# Designing a minibinder for a bacterial zinc-finger protein

A methionine in a helix near the target's C-terminus offers a flexible, hydrophobic contact beside a patch of β-strands. The target is a bacterial transcription factor zinc-finger domain-containing protein, possibly just one domain of it, and the binder is an 80-residue minibinder.

Target sequence: MYYKWRQSPQLIQRYRMNCTSCDEPMIVLEVNEVEVDYCLECGGIWLDSGELGILLGDESKVKHVLKEAIPAPKKTETYRKCPICLKKMEEIEIGKDKKIFIDRCRNSHGLWFDRGELRNFAEFMDHGEGSKVVKLLKEMFGE

Starting binder: MRLRVYGPRLRNRPPAYATIDMDDDGVTVTTSPDDDDPDATVSVEVEEHPDADDGGTYYVFTIHFPDMPDRPLVLRLRRQ

Predicted starting complex, target first:
Amino acid sequence: MYYKWRQSPQLIQRYRMNCTSCDEPMIVLEVNEVEVDYCLECGGIWLDSGELGILLGDESKVKHVLKEAIPAPKKTETYRKCPICLKKMEEIEIGKDKKIFIDRCRNSHGLWFDRGELRNFAEFMDHGEGSKVVKLLKEMFGE
Amino acid sequence: MRLRVYGPRLRNRPPAYATIDMDDDGVTVTTSPDDDDPDATVSVEVEEHPDADDGGTYYVFTIHFPDMPDRPLVLRLRRQ
């Protein structure tokens, strides 16, 4: 068996994206003009820098929340690497009572969310108000 | 609203995709397959459920990617 050869593909980039947690190839979901890289195996999500604010419809508030994030407490020595530059990312903590943990590229390439963490971040941003995007994210990715 | 789902970039070929359009009139699913090989097409199964609590409609989409047939994506979307 062999595969169909393809000609000059415009979306085929040299930077293939595999899941930083399980090394499986990621699919792409396009939501509100944002391409979300999603792992079918573990449910992890990658967002390029700046895309989270566009996805949630509040770029200034997202920027503020990320600027106020603090380093996550040292618990385990599991480090995730940025899927673009392959360098160790920093884990940041957001929230007080219900904490949200996100991996952020030190070279500002993007953010990694473990399963459920994008939904939790969207809920944190919503403050109980039902924006369509927050509701969509909660339903799309389950619980 | 419009959701588009692309398969993985495993073989340096244009990824197959499905487009899901959902509005007040219902759901439309289209695929952008090349029928060069039957294994190159994304398939989408849709189940419609009435949501008695909200009075709206609730859809479950099961999306099969040709390169990963054993790993479907399952999406749940409400139309309201």

All structures and binding effects here are model predictions, and experiments could disagree. At the start, the binder's first strand pairs with target V28 and E30, while its sixth strand lies along target Y38, L40 and that methionine, M140. Each design is made from the best so far, the incumbent, and compared with it. Replacements are always in the binder.

## Design 1

The replacement is Y to I at position 6, where the first-strand tyrosine rests on target V28 and hydrogen-bonds to it through the backbone. With isoleucine, the modelled complex seems just as tightly bound. Both contacts survive, and binder R4 gains a salt bridge to target E30. Isoleucine apparently covers V28 adequately, but the start remains the incumbent.

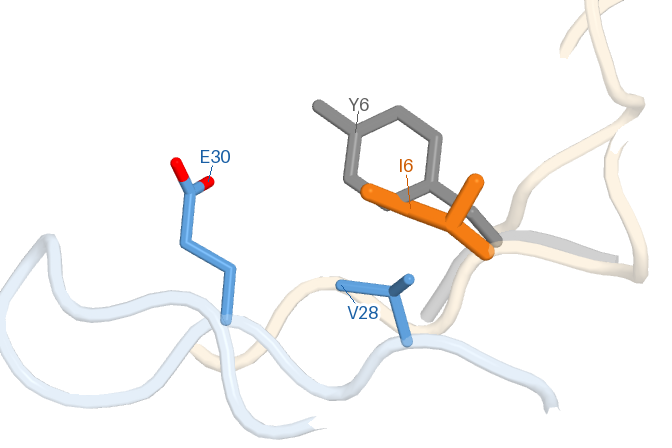
Y to I at position 6 beside target V28 and E30, with the old side chain gray, the new one orange and target residues blue. Dashes in these pictures mark polar contacts in a single prediction; a bond that most other predictions lack is treated as absent in the text.

## Design 2

This design combines M to R at position 1, R to P at position 11 and V to A at position 27. Only M1 has a steady contact, with target L136. The set is predicted to be binding-neutral. R1 merely grazes L136 and the other two stay off the target, suggesting that the methionine contact is dispensable.

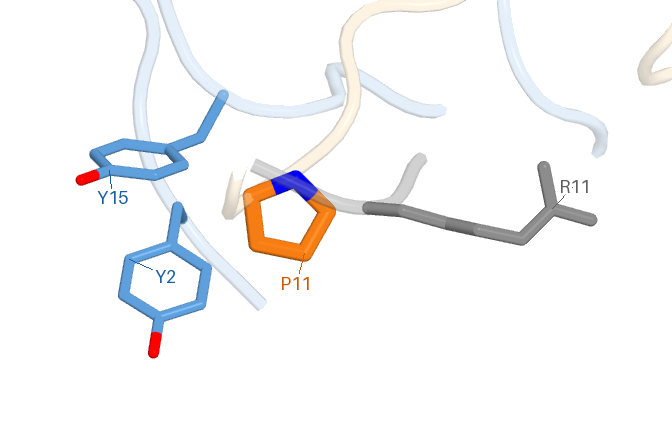
R to P at position 11 with target Y2 and Y15, the old binder overlaid on the new pose.

## Design 3

The replacements are M to Y at position 1, Y to H at position 6 and R to K at position 9. The old residues touch target L136, V28 and V28, respectively. Binding drops, per the model. Y1 leaves L136, H6 keeps its V28 contacts, and K9 moves to target R16 and E35. Less hydrophobic cover on V28 may contribute, though no replacement is isolated.

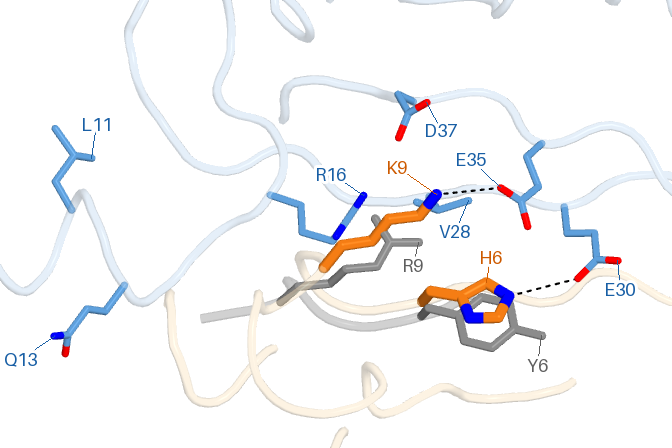
R to K at position 9 and Y to H at position 6, with target residues including R16, V28 and E35.

## Design 4

Next is R to H at position 2, where the arginine only brushes target E30. The predicted complex seems as tightly bound as before. Histidine is equally peripheral, which probably explains the indifference.

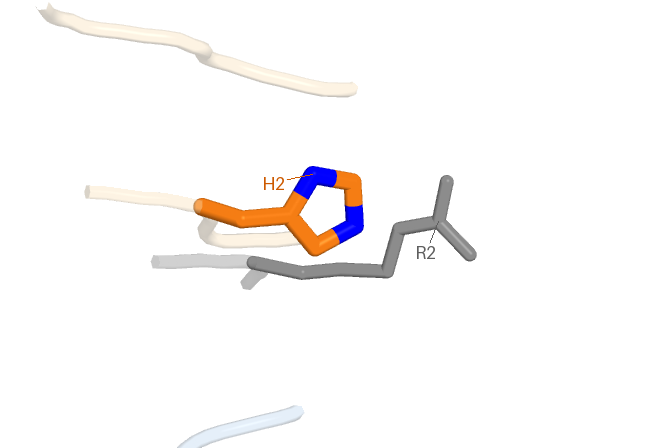
R to H at position 2, with no target residue close enough to draw.

## Design 5

Y to V at position 6 replaces the ring lying on target V28. This is a predicted loss for binding. Valine keeps the backbone bond and the V28 contact and also meets target W5, so the contacts offer no clear explanation. Since isoleucine is tolerated, valine may simply be too small.

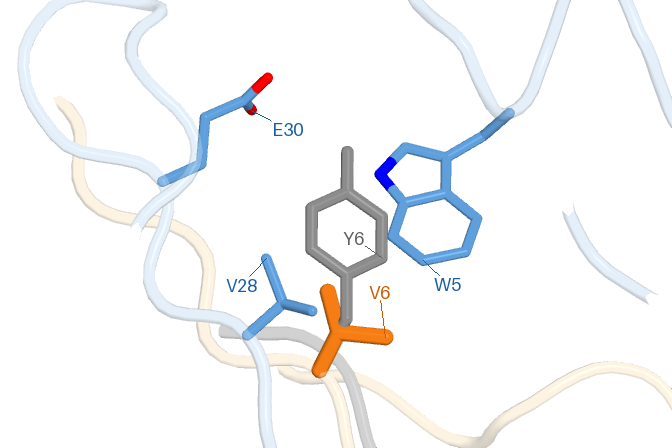
Y to V at position 6, with target W5, V28 and E30.

## Design 6

This design makes Y to F at position 6, R to P at position 11 and S to E at position 32. Of the old residues, only Y6 steadily touches the target, at V28. Predicted binding rises, and this becomes the incumbent. F6 keeps the V28 contacts, P11 skims target R14, E32 stays clear, and binder R4 forms a salt bridge with target E30. A ring without the hydroxyl may suit V28, but the credit belongs to the set.

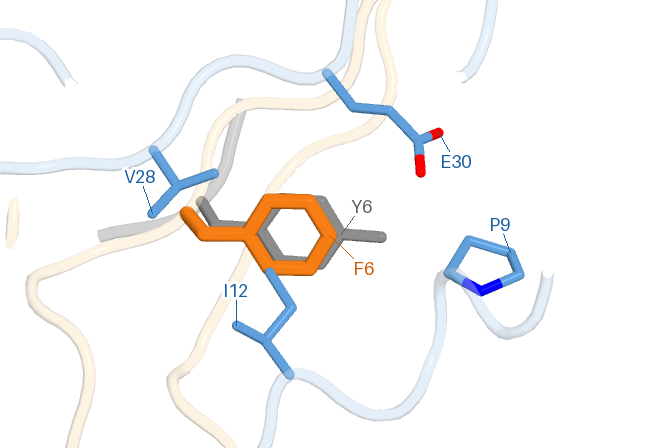
Y to F at position 6, with target P9, I12, V28 and E30.

## Design 7

The replacements are F to Y at position 6, R to I at position 9 and R to K at position 78. F6 and R9 lie on target V28, R9 also forms salt bridges with target E35 and D37, and R78 hydrogen-bonds to target E139 through the backbone. The modelled complex seems more loosely bound. Y6 and K78 keep their contacts, but the pose shifts and I9 meets target Y3 and W5. Losing the salt bridges is one possible cost among these changes.

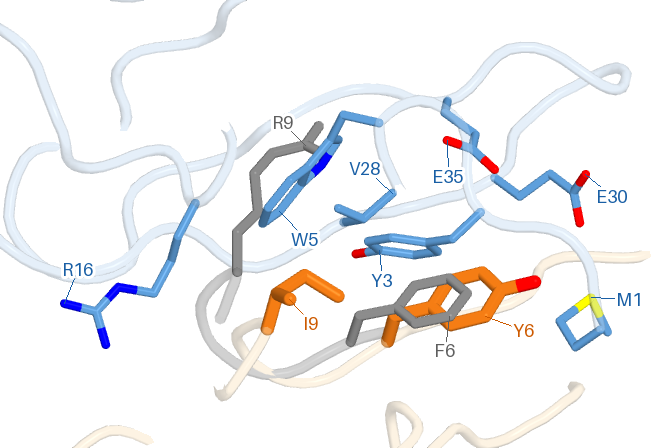
R to I at position 9 and F to Y at position 6, with target residues including Y3, W5, V28 and E35.

## Design 8

L to F at position 73 changes a sixth-strand leucine that sits against target Y38 and L40. It is a predicted gain for binding and joins the incumbent. Phenylalanine keeps those neighbours and also reaches target I27 and L29, probably filling this hydrophobic patch more completely.

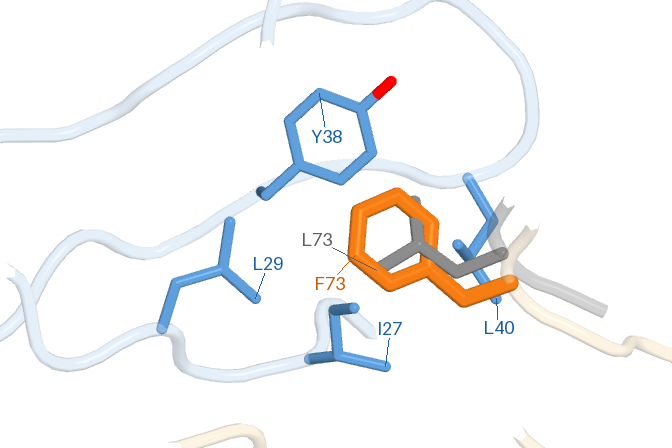
L to F at position 73, with target I27, L29, Y38 and L40.

## Design 9

This design has G to E at position 7, V to I at position 60 and M to H at position 68. G7 brushes target I27 and V28, V60 has no steady contact, and M68 brushes target P25, I27 and L40. Binding drops sharply, per the model. E7 presses on I27, H68 meets P25, and the pose shifts, taking binder R9 away from target V28 and E35. Polar groups may fit poorly at the rim of the hydrophobic patch.

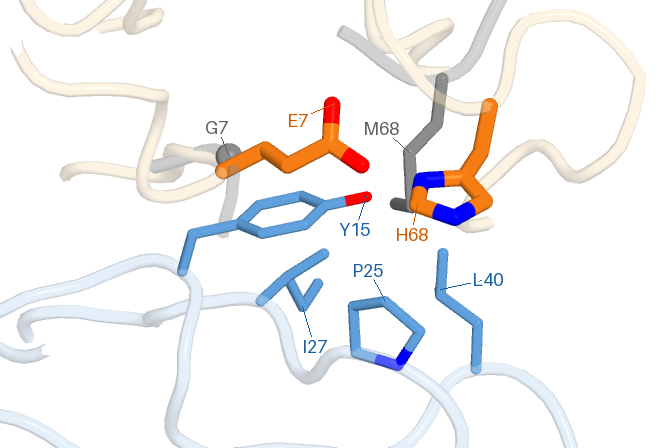
M to H at position 68 and G to E at position 7, with target Y15, P25, I27 and L40.

## Design 10

Three loop prolines change: P to M at position 8, P to A at position 15 and P to V at position 72. P8 rests on target P25, while P15 and P72 graze target L11 and L40, respectively. The predicted complex seems more loosely bound. M8 trades P25 for target R14, and the others remain marginal. The lost contact or more flexible loops could be responsible.

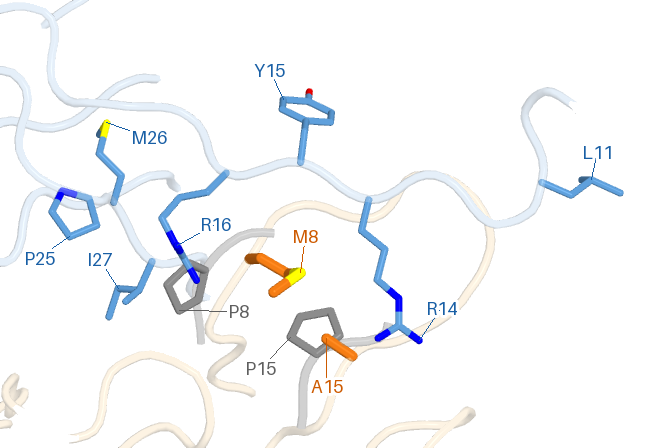
P to M at position 8 and P to A at position 15, with target residues including L11, R14 and P25.

## Design 11

The replacements are F to M at position 6, R to H at position 76 and L to R at position 77. F6 covers target L11 and V28, while the other two lightly touch the helix around target E139 and M140. Together they are a large predicted loss. M6 keeps only its backbone bond, H76 grazes E139, and R77 forms a salt bridge with it. That charge pair apparently cannot offset the lost hydrophobic contacts.

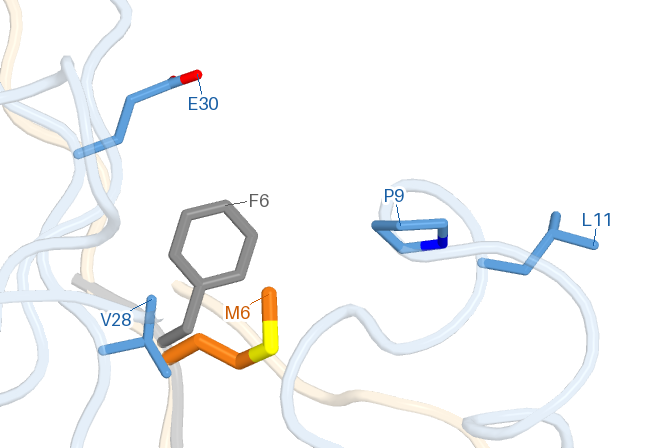
F to M at position 6, with target P9, L11, V28 and E30.

## Design 12

F to H at position 6 alone changes the ring on target L11 and V28. Predicted binding drops. Histidine keeps its V28 contacts but loses L11, suggesting that a smaller, polar ring serves this surface less well.

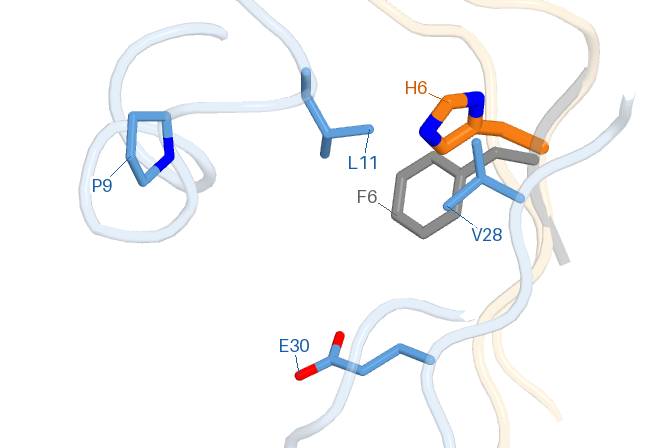
F to H at position 6, with target P9, L11, V28 and E30.

## Design 13

This design combines R to I at position 2, R to E at position 9 and P to L at position 14. R2 brushes target E30, and P14 has no steady contact. R9 touches target L11, V28 and the like-charged R14, and pairs with E35 and D37. The modelled complex seems just as tightly bound. I2 stays peripheral, E9 moves to target W5 and Y15, and L14 meets target W5 and R6. These contacts may compensate, so the R9 salt bridges do not appear essential.

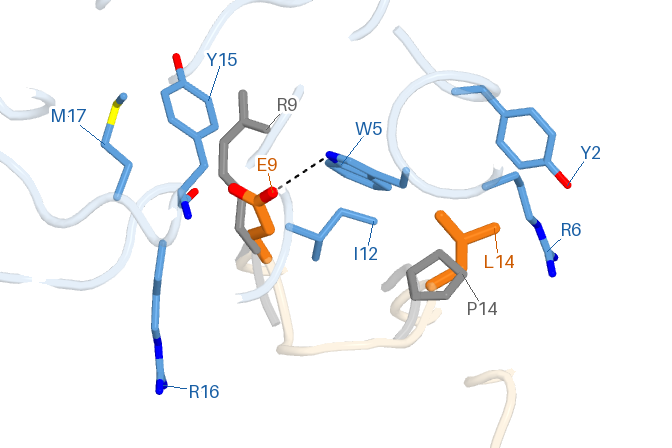
R to E at position 9 and P to L at position 14, with target residues including W5, R6 and Y15.

## Design 14

V to K at position 5 changes a first-strand residue lying against target L29. It is a large predicted loss for binding. Lysine pairs with target E35 instead, the pose shifts, and binder F6 loses its backbone bond to target V28. Binder P8 and R9 also lose their holds on target P25 and E35. A charge at this hydrophobic position probably disrupts the strand pairing.

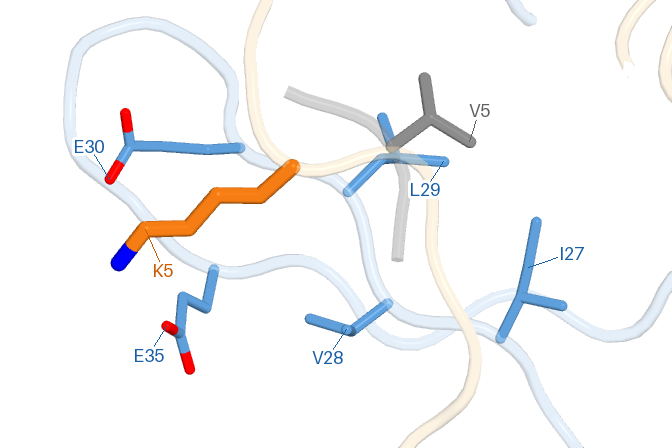
V to K at position 5, with target I27, V28, L29, E30 and E35.

## Design 15

The replacements are P to T at position 14, L to F at position 75 and R to Q at position 76. P14 has no steady contact, L75 sits on target M140, and R76 grazes target E139 and M140. Binding rises, per the model, making this the incumbent. T14 and Q76 stay peripheral, F75 rests on M140, binder F73 now reaches M140 too, and binder P11 meets target Y15. Aromatic rings often suit methionine, though the gain cannot be assigned to one replacement.

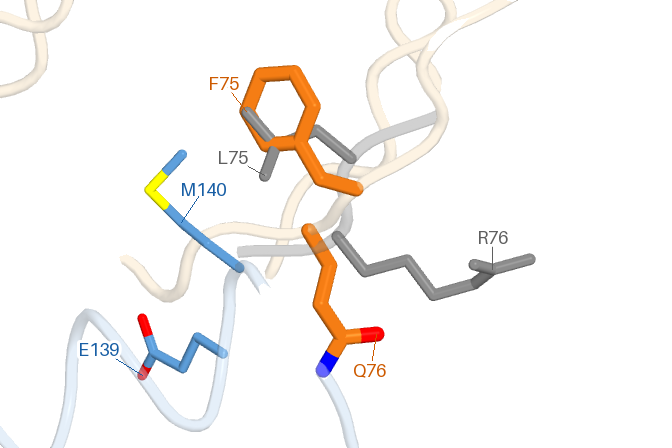
R to Q at position 76 and L to F at position 75, with target E139 and M140.

## Design 16

R to H at position 78 replaces a residue with a backbone hydrogen bond and a salt bridge to target E139. The predicted complex seems as tightly bound as the incumbent. Histidine keeps the backbone bond and lies against E139 with a further hydrogen bond, which may substitute for the charge pair.

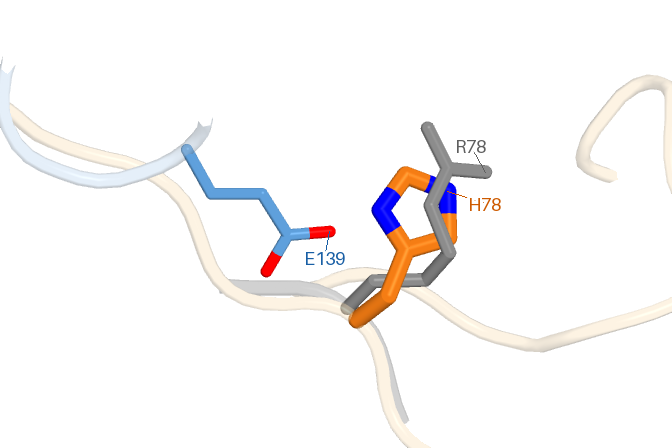
R to H at position 78, with target E139.

## Design 17

F to A at position 75 removes the ring resting on target M140. The change is predicted to be binding-neutral. Alanine hardly reaches M140 and binder F73 loses it, while binder M68 gains target L40. The contacts do not fully explain this tolerance, which cautions against crediting F75 for the gain in design 15.

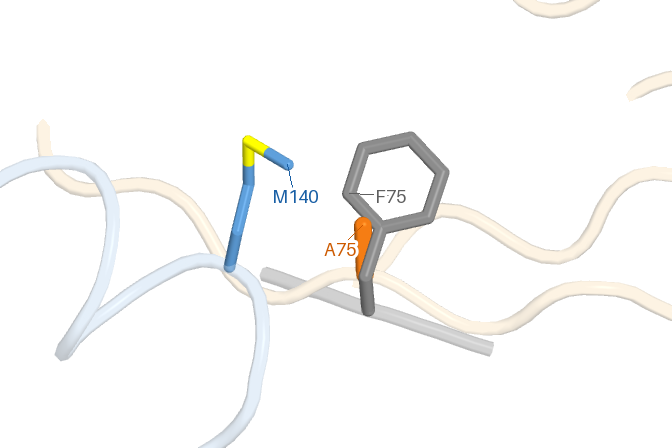
F to A at position 75, with target M140.

## Design 18

R to K at position 4 changes a residue that holds target E30 through backbone pairing, side-chain contact and a salt bridge. Binding holds steady, per the model. Lysine preserves all of these, so either positive side chain appears to serve.

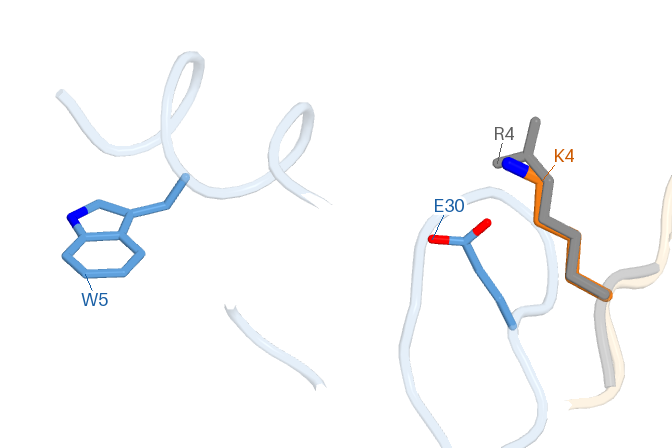
R to K at position 4, with target W5 and E30.

## Design 19

F to M at position 73 replaces the ring spanning target I27, L29, Y38, L40 and M140. The modelled complex seems just as tightly bound. Methionine keeps L29, Y38 and L40. Like phenylalanine, it reaches L29 where the starting leucine does not, so reach may matter more than aromaticity.

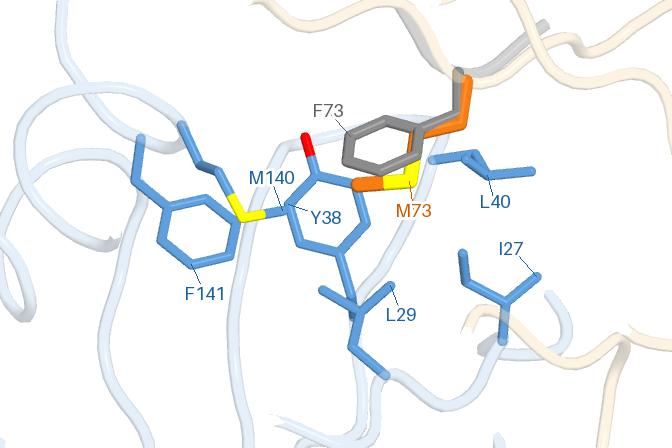
F to M at position 73, with target I27, L29, Y38, L40, M140 and F141.

## The resulting binder

Design 15 is the overall best, with a confidently modelled interface and far better predicted binding than the start. It carries F6, P11 and E32 from design 6, F73 from design 8, and its own T14, F75 and Q76.

Final binder: MRLRVFGPRLPNRTPAYATIDMDDDGVTVTTEPDDDDPDATVSVEVEEHPDADDGGTYYVFTIHFPDMPDRPFVFQLRRQ

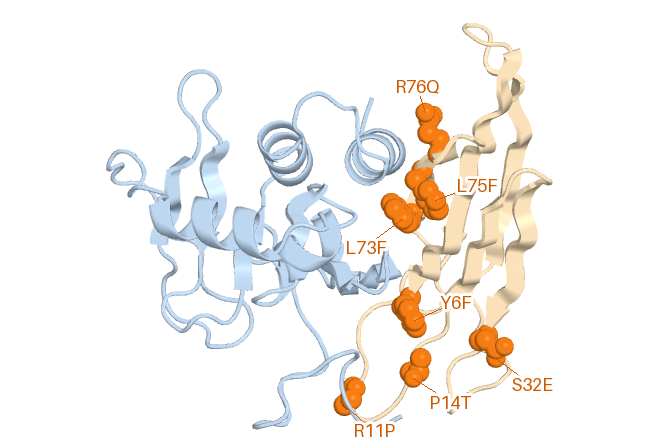
The final complex, with the target pale blue, the binder pale orange and side chains that differ from the start as orange spheres.

## What this target wants

The predictions favor a first strand whose positions 4 and 6 pair by backbone with target E30 and V28. Position 4 accepts arginine or lysine, position 5 suits valine against target L29, and position 6 suits a sizeable hydrophobic residue, with phenylalanine in the best design. On the sixth strand, they favor phenylalanine or methionine at position 73, reaching across target L29, Y38 and L40. Binder L3, F75 and L77 cover target M140, although position 75 tolerates alanine, and either arginine or histidine at position 78 engages target E139.

The clearest things to avoid are lysine at position 5 and valine or histidine at position 6. Polar residues at positions 7 and 68, arginine at 77 and loss of the proline at 8 are also suspect, but appear only in combinations. New salt bridges that come at the expense of hydrophobic contact or strand pairing tend to accompany weaker predicted binding.